Mutations in a minibinder against the cyanobacterial ATP synthase epsilon chain

The binder covered two patches of the ATP synthase epsilon chain from Cyanobacteriota: a largely nonpolar surface of strands and loops, and a helix rich in arginine and lysine. All structures and binding effects described here were computed, and none was measured.

Target sequence: MGLSLKVISPDRTVVDAETDEVILPSTTGQLGILTDHAPLMSALETGVLRYRQNNAWQTVALMGGFVEVEANEAIVLVTQAELGSEIDPTKARVELEAAEKHLATVKLEDRQEMIRAKQNVRRARARVQATTAV

Starting binder, 94 residues: GIIENVRLEGVELPFLVIEEEELYKLDKDGKPVDLDDEEFDKFKEAIKKADGILFILDLSKKNSIEEARAFFRQVVRFEKKYPDKLVAILKVKN

Here is the predicted structure of the unmutated complex.
């Protein structure tokens, strides 16, 4: 008996799996969910969700979301999600370098672009991280 | 939806605040119904005055998965329509 994990974006279910452990990028740090975890609702940061299936870790890059855990079901709702296995690692690293370079060029007085550039770096970093093994 | 100064990443900017109940309605069976194009477009003038959009998700009420999906669907709809605006989600608990 294990934990049912669903990762749901607005237009599709990205993950629908049985697992024995889920690690989530919570706003307070990494949050681990095991079978028979107490009920929980938590915000998620941009980062990497990890879950174990058949003794192998799977990764999902996700953007801002929410998790609800109850009765051995973990339901994760996100604005964007990508399976780590579907991300091209070379392309993701190039995109991270470009995002970091762009951030370095943003003028401090350009407040809106500063925030956008920082968010883009976080997204790009999560995508690179999702391409690597735990 | 009102415009308020919101602190994000250490920066204070004007954001249009949109409450969850402004993003979808429930039909007679309790199922969420997305904003039609006219309802969605009513935010256009307020968004022009703001640097970003802040969506409020109320954790004090129990939402079905369908309601949560509708919320995030509308968030992405605004992101796609207004790609030059910052987007943030604030979760509140009473």
């Amino acid at each position: 008996m294990g934990l049912s994990l669903k990762v749901i974006s607005p237009d599709r279910t990205v993950v629908d799996a049985e697992t024995d452990e889920v690690i989530l990028p919570s706003t307070t740090g990494q949050l681990g969910i095991l079978t028979d975890h107490a009920p929980l609702m938590s915000a998620l940061e941009t980062g990497v969700l990890r879950y174990r299936q058949n003794n192998a870790w799977q990764t999902v890059a996700l953007m801002g979301g929410f998790v609800e855990v109850e009765a051995n079901e973990a339901i994760v709702l996100v604005t964007q999600a990508e399976l780590g296995s579907e991300i091209d690692p070379t392309k993701a690293r190039v995109e991270l370098e470009a995002a970091e370079k762009h951030l370095a060029t943003v003028k401090l007085e350009d407040r809106q672009e500063m925030i956008r550039a920082k968010q883009n770096v976080r997204r790009a970093r999560a995508r690179v991280q999702a391409t690597t093994a735990v | 939806g009102i415009i308020e100064n919101v602190r994000l990443e250490g920066v204070e900017l004007p954001f249009l605040v949109i409450e969850e109940e402004e993003l979808y309605k429930l039909d007679k069976d309790g199922k969420p119904v997305d904003l039609d194009d006219e309802e969605f477009d009513k935010f256009k003038e307020a968004i022009k005055k703001a640097d970003g959009i802040l969506f409020i998700l109320d954790l004090s009420k129990k939402n079905s998965i369908e309601e949560a999906r509708a919320f995030f669907r509308q968030v992405v709809r605004f992101e796609k329509k207004y790609p030059d605006k910052l987007v943030a989600i604030l979760k509140v608990k009473n």

Each round mutated the working design, the best binder up to that point, which was initially the starting sequence.

Round 1 put tyrosine in place of the binder's Asp51, which lay against target Gln112 and made a backbone hydrogen bond with it. The mutation left a weaker predicted binder and was dropped. The variant could not be placed reliably on the target. A small acidic residue may suit this loop beside the basic helix better than a bulky ring.

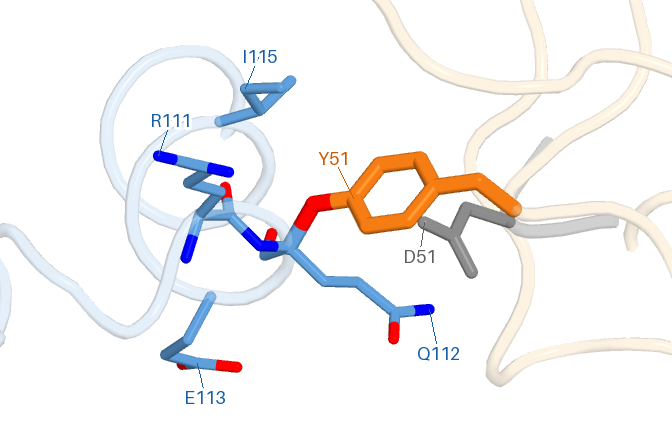
Tyrosine in place of Asp51 near target Arg111, Gln112 and Ile115, with the old side chain gray, the new one orange and target residues blue. These views use one predicted model apiece and draw its polar contacts as dashes; the text follows the consensus of the predictions, so the two can differ.

Round 2 put alanine in place of Ile65, which touched target Ile75, and glutamate in place of Lys85, which grazed target Gln112 and Arg116. Once both were introduced, the modelled interaction persisted about unaltered, and neither was kept. Ala65 had no stable contact and Glu85 remained peripheral, suggesting that neither position contributed much at this stage.

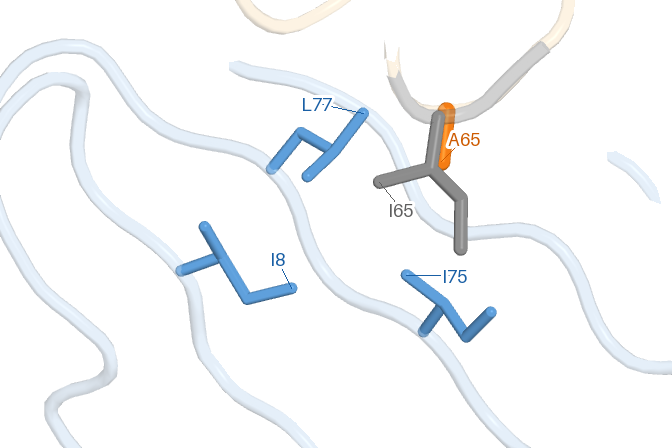
Alanine in place of Ile65, with target Ile8, Ile75 and Leu77.

Round 3 put proline in place of Phe72, which covered target Gly65, Phe66, Leu77 and Thr79, and phenylalanine in place of Lys91, which touched target Ala43. The predicted interface was far more stable, and this became the working design. Pro72 touched only Thr79, while Phe91 spanned Ala43, Gly65 and Phe66. Binder Leu59, Val75 and Ile89 gained target Ser42, Thr79 and Gly64, respectively. One ring may have taken over the surface vacated by the other, although this round could not apportion credit.

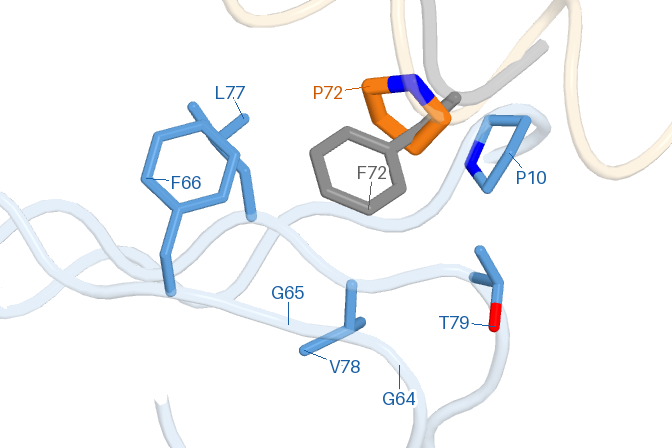
Proline in place of Phe72, with target Gly65, Phe66, Leu77 and Thr79.

Round 4 put glutamate in place of Val11, which rested on target Arg111 and Ile115. The variant was expected to bind more tightly than the working design and replaced it. Glu11 kept those contacts and added target Met114. Its length probably extended the packing, and its charge may have suited the basic helix, though no salt bridge was seen.

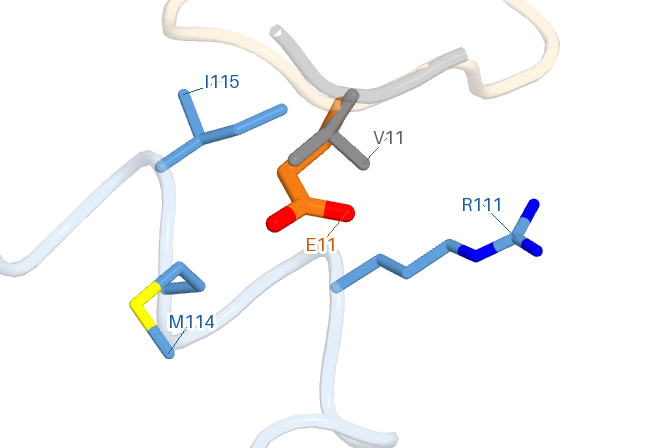
Glutamate in place of Val11, with target Arg111, Met114 and Ile115.

Round 5 put glutamine in place of Leu8, which touched target Ile115, and arginine in place of Pro83, which brushed target Arg116. The prediction was that the pair greatly weakened binding, and it was discarded. Both positions kept their contacts, but binder Glu11 lost target Met114 and binder Leu59 lost target Ala43. A polar amide against isoleucine, or added positive charge near arginine, could have been responsible.

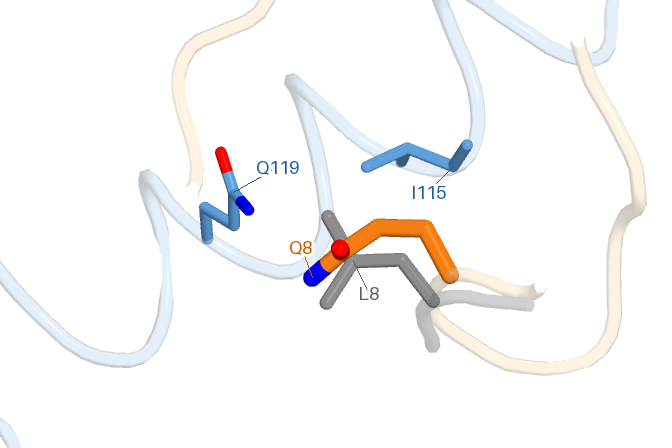
Glutamine in place of Leu8, with target Ile115 and Gln119.

Round 6 put lysine in place of Glu11, which contacted target Arg111, Met114 and Ile115, and asparagine in place of Asp51, whose backbone bond was with target Gln112. These left a much weaker predicted binder and were not kept. Lys11 touched the same residues and Asn51 hydrogen-bonded to Gln112, but binder Glu9 lost its backbone bond with target Lys118, and binder Leu13 lost target Ile115. Both mutations removed negative charge facing a positive helix, which plausibly explained the decline.

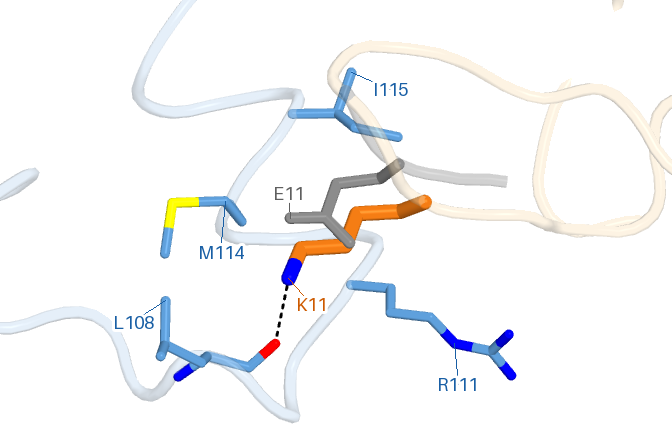
Lysine in place of Glu11, with target Arg111, Met114 and Ile115.

Round 7 put threonine in place of Leu57, which touched target Phe66, and phenylalanine in place of Leu59, which covered target Met41, Ser42, Ala43 and Phe66. With both introduced, the computed interaction weakened, and the working design stood. Thr57 made no lasting contact, and Phe59 traded Ser42 and Ala43 for target Leu77. Binder Ile65 reached target Ile8 and binder Arg69 hydrogen-bonded to target Thr13, but these gains apparently did not offset the lost leucine packing.

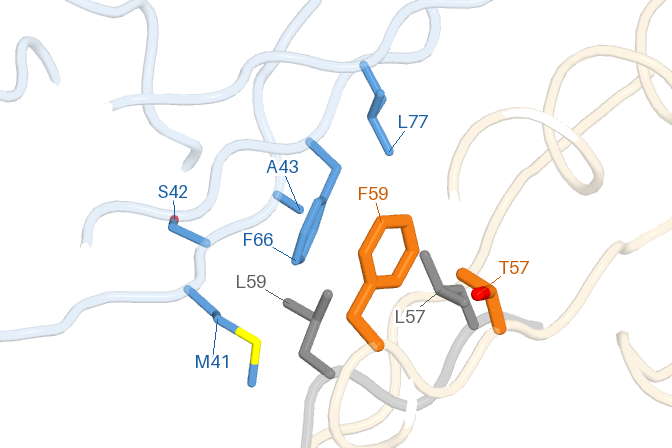
Threonine in place of Leu57 and phenylalanine in place of Leu59, with target Met41, Ser42, Ala43 and Phe66.

Round 8 put threonine in place of Glu12, which made a backbone hydrogen bond with target Arg111. The modelled interface was about as stable as before, and the mutation was not adopted. Thr12 kept the bond, which presumably did not depend on the side chain.

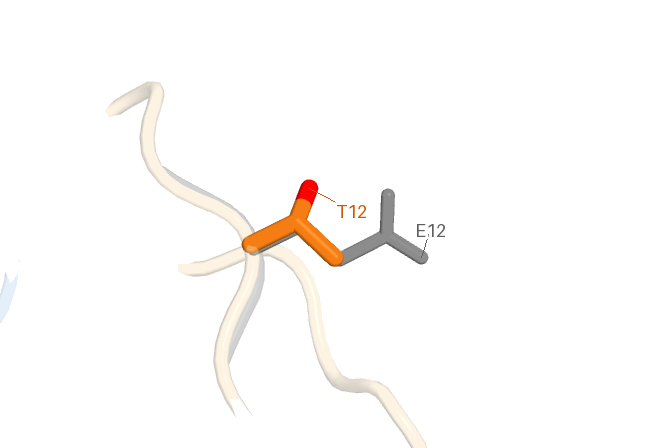
Threonine in place of Glu12, with no target residue close enough to draw.

Round 9 put isoleucine in place of Leu8, which touched target Ile115, and tyrosine in place of Leu86, which sat against target Gln112, Ile115 and Arg116. The variant was expected to bind far less tightly and was set aside. No dependable binding arrangement emerged. Tyrosine may have crowded the helix, or isoleucine's branching may have fitted poorly.

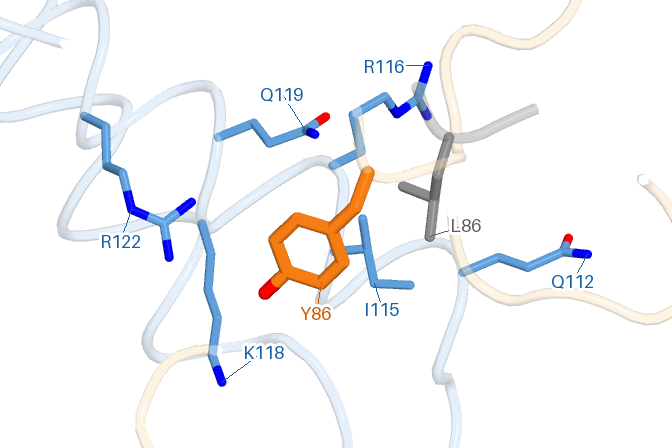
Tyrosine in place of Leu86, with target Gln112, Ile115 and Arg116.

Round 10 put threonine in place of Leu59, which spanned target Met41 to Ala43 and Phe66, and tyrosine in place of Ala68, which grazed target Phe66 and Leu77. The calculation suggested that this weakened binding, so neither was retained. Tyr68 packed against both its neighbours, but Thr59 kept only Phe66, probably lacking leucine's reach.

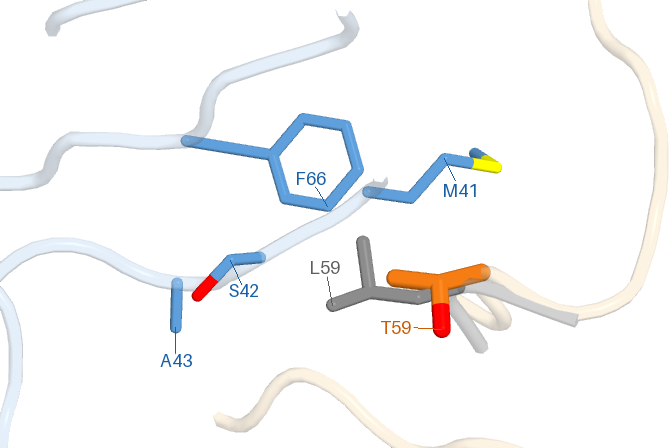
Threonine in place of Leu59, with target Met41, Ser42, Ala43 and Phe66.

Round 11 put isoleucine in place of Leu8, beside target Ile115, and valine in place of Glu11, on target Arg111, Met114 and Ile115. The pair left a weaker predicted binder and was dropped. Ile8 still touched Ile115, but Val11 missed Met114, and binder Glu9 slipped off Ile115. Reversing round 4 could have accounted for this, leaving isoleucine's own effect uncertain.

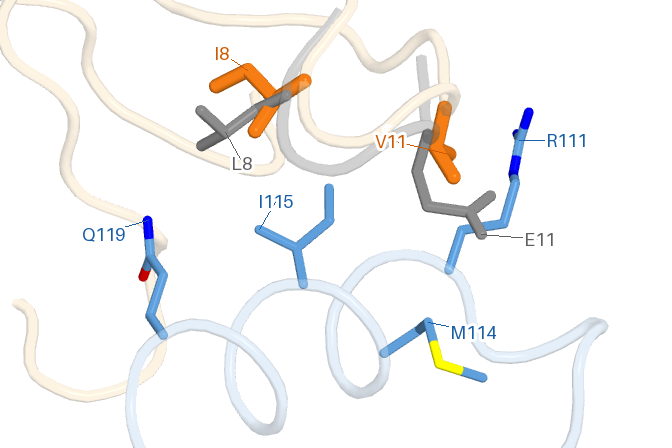
Isoleucine in place of Leu8 and valine in place of Glu11, with target Arg111, Met114 and Ile115.

Round 12 put glutamine in place of Leu59, on target Met41 to Ala43 and Phe66, and tyrosine in place of Phe91, on target Ala43, Gly65 and Phe66. Once they were introduced, the predicted interaction weakened, and both were discarded. Gln59 only skimmed Met41 and Tyr91 lost Gly65, although binder Ile65 and Pro72 gained target Ile8 and Pro10, respectively. Polar groups probably suited this nonpolar patch poorly.

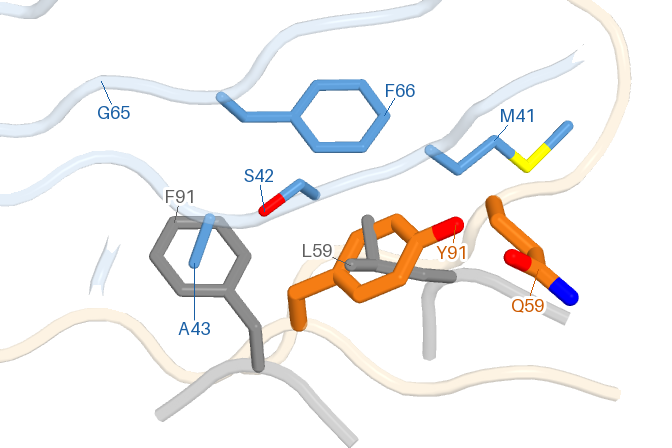
Glutamine in place of Leu59 and tyrosine in place of Phe91, with target Met41, Ala43, Gly65 and Phe66.

Round 13 put aspartate in place of Glu9 and serine in place of Ala68. Glu9 had touched target Ile115 and Lys118, with a backbone bond to Lys118 and a salt bridge to target Arg122, while Ala68 had grazed target Phe66 and Leu77. The modelled interface was more stable, and both mutations entered the working design. Asp9 gave up only Ile115, and Ser68 settled against Phe66. Binder Lys62 gained target Met41 and binder Ile65 gained target Phe66 and Val67, while binder Leu59 lost target Ala43. The binder may have reseated slightly, through either mutation or both.

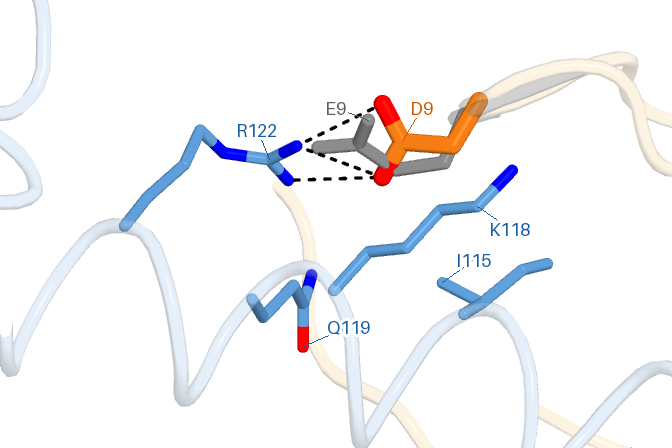
Aspartate in place of Glu9, with target Ile115, Lys118 and Arg122.

Round 14 put glutamate in place of Arg7, a strand residue with no persistent target contact. The variant was expected to bind far less tightly and was not kept. Glu7 also stayed clear of the target, yet binder Lys62 and Ile65 lost their newly gained contacts. The local contacts did not explain this, and an effect on the binder's own structure was possible.

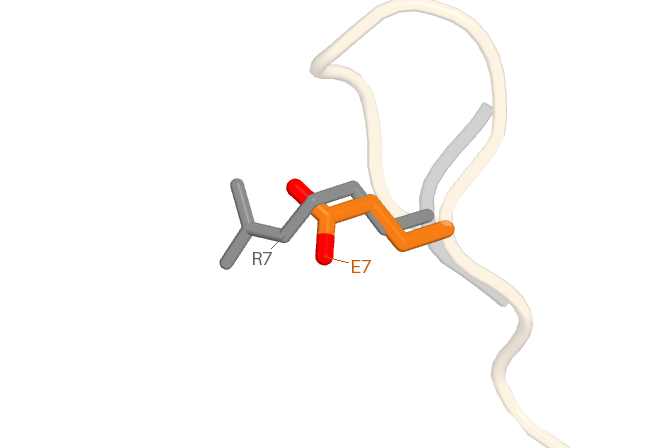
Glutamate in place of Arg7, with no target residue close enough to draw.

Round 15 put arginine in place of Leu8, which touched target Ile115. The model indicated that this greatly weakened binding, and leucine stayed. The complex could not be modelled with confidence. Together with the glutamine and isoleucine variants, this suggested a preference for leucine's shape and nonpolar character, with repulsion from the basic helix a possible added cost.

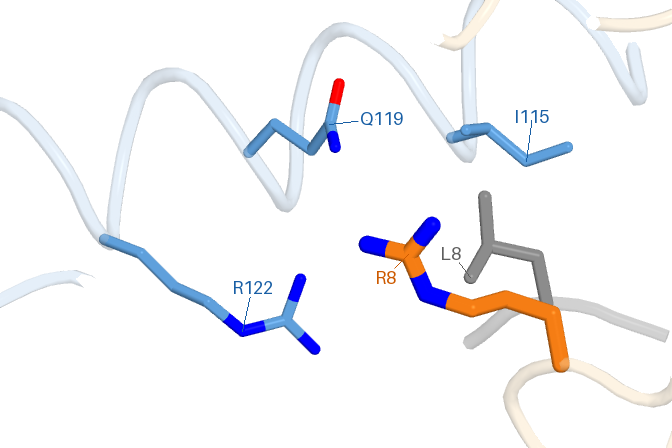
Arginine in place of Leu8, with target Ile115, Gln119 and Arg122.

Round 16 put methionine in place of both Leu59, which touched target Met41, Ser42 and Phe66, and Phe91, which touched target Ala43 and Phe66. This left a much weaker predicted binder, which was discarded. Met59 lost Ser42, and Met91 traded Ala43 for Met41 and Ser42. At the target helix, binder Asp9 lost Lys118 and binder Glu11 lost Met114. Nonpolar character alone seemed insufficient, perhaps because flexible chains positioned the binder less firmly.

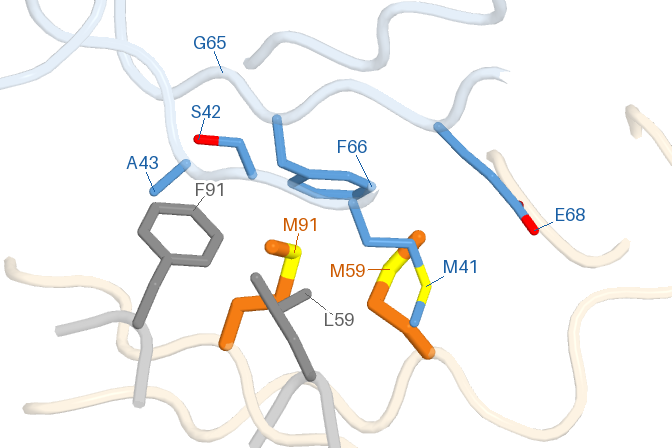
Methionine in place of Leu59 and Phe91, with target Met41, Ser42, Ala43 and Phe66.

Round 17 put tryptophan in place of Phe15, a strand residue without lasting target contact. Once it was introduced, the computed interaction strengthened, and the variant became the working design. Trp15 only brushed target Ile115, while packing was lost between binder Leu8, Asp9 and Leu59 and target Ile115, Lys118 and Phe66, respectively. These contacts did not account for the gain.

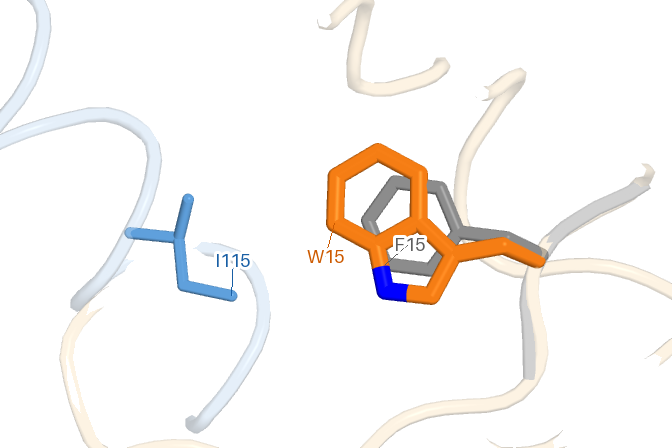
Tryptophan in place of Phe15, with target Ile115.

Round 18 put phenylalanine in place of Pro72, which lay on target Pro10, Leu77, Val78 and Thr79. The predicted interface was less stable, so proline remained. Phe72 left Pro10 and reached target Gly65 and Phe66. Binder Leu59, Ser68 and Arg69 gained target Phe66, Leu77 and Ile8, respectively, but binder Leu59, Lys62 and Ile65 lost target Ser42, Met41 and Phe66. This lone reversal supported proline's contribution, perhaps because a compact residue allowed closer seating.

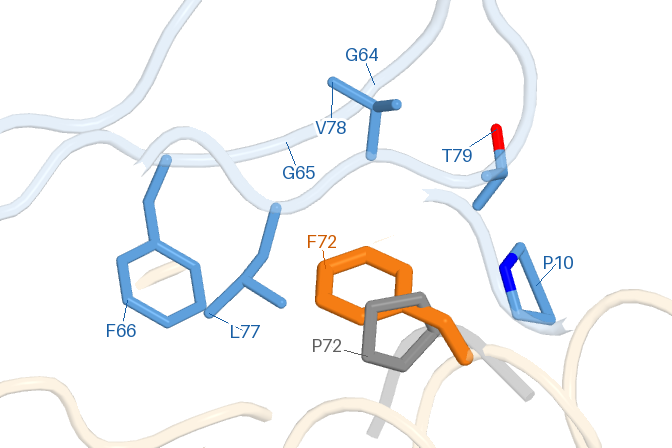
Phenylalanine in place of Pro72, with target Pro10, Gly65, Phe66, Leu77 and Thr79.

Round 19 put lysine in place of Arg69, which grazed target Ile8 and Leu77, and serine in place of Asn94, which had no regular contact. The variant was expected to bind far less tightly and was not adopted. Its position on the target was uncertain, and the sparse original contacts offered no explanation.

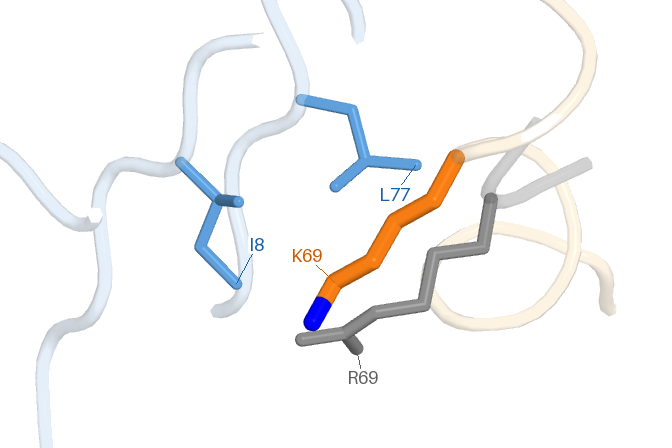
Lysine in place of Arg69, overlaid on the earlier design's pose, with target Ile8 and Leu77.

The best design overall came from round 17 and carried Asp9, Glu11, Trp15, Ser68, Pro72 and Phe91. Its interface was modelled with confidence, and it was predicted to bind far better than the starting design.

Final binder: GIIENVRLDGEELPWLVIEEEELYKLDKDGKPVDLDDEEFDKFKEAIKKADGILFILDLSKKNSIEESRAFPRQVVRFEKKYPDKLVAILFVKN

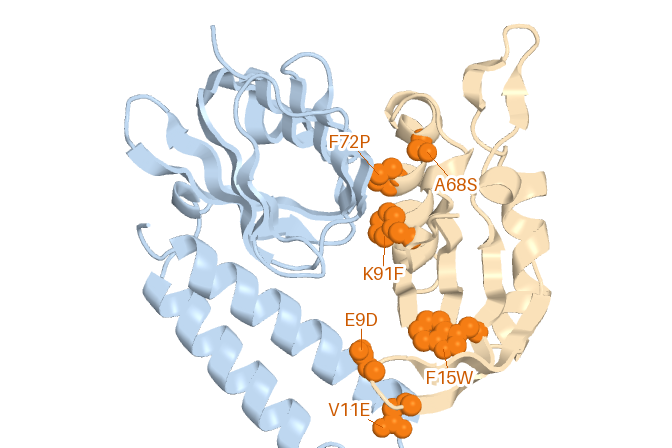
The final complex, with the target pale blue, the binder pale orange and side chains that differ from the start as orange spheres.

Along the target helix, the predictions favored acidic binder residues: Asp9 pairing with target Arg122, Glu11 lying across target Arg111, Met114 and Ile115, and Asp51 beside target Gln112. Binder Leu13 and Leu86 supplied nonpolar packing on Ile115, and binder Glu12, Asp84 and Val87 added backbone hydrogen bonds. Nearby, tryptophan was preferred at position 15 and leucine at position 8, despite little direct contact in the final model.

On the target's strands and loops, the predictions favored well-fitted nonpolar side chains: binder Leu57 and Phe91 on target Phe66, binder Leu59 on target Met41 and Ser42, and a compact Pro72 with Val75 and Val76 around target Thr79. Binder Ile65 and Ser68 also met Phe66, though neither was tested alone. The changes to avoid, several of them seen only in pairs, were added positive charge facing the helix, bulky rings at binder positions 51, 59, 72 and 86, polar or flexible replacements at 59 and 91, and glutamate at position 7.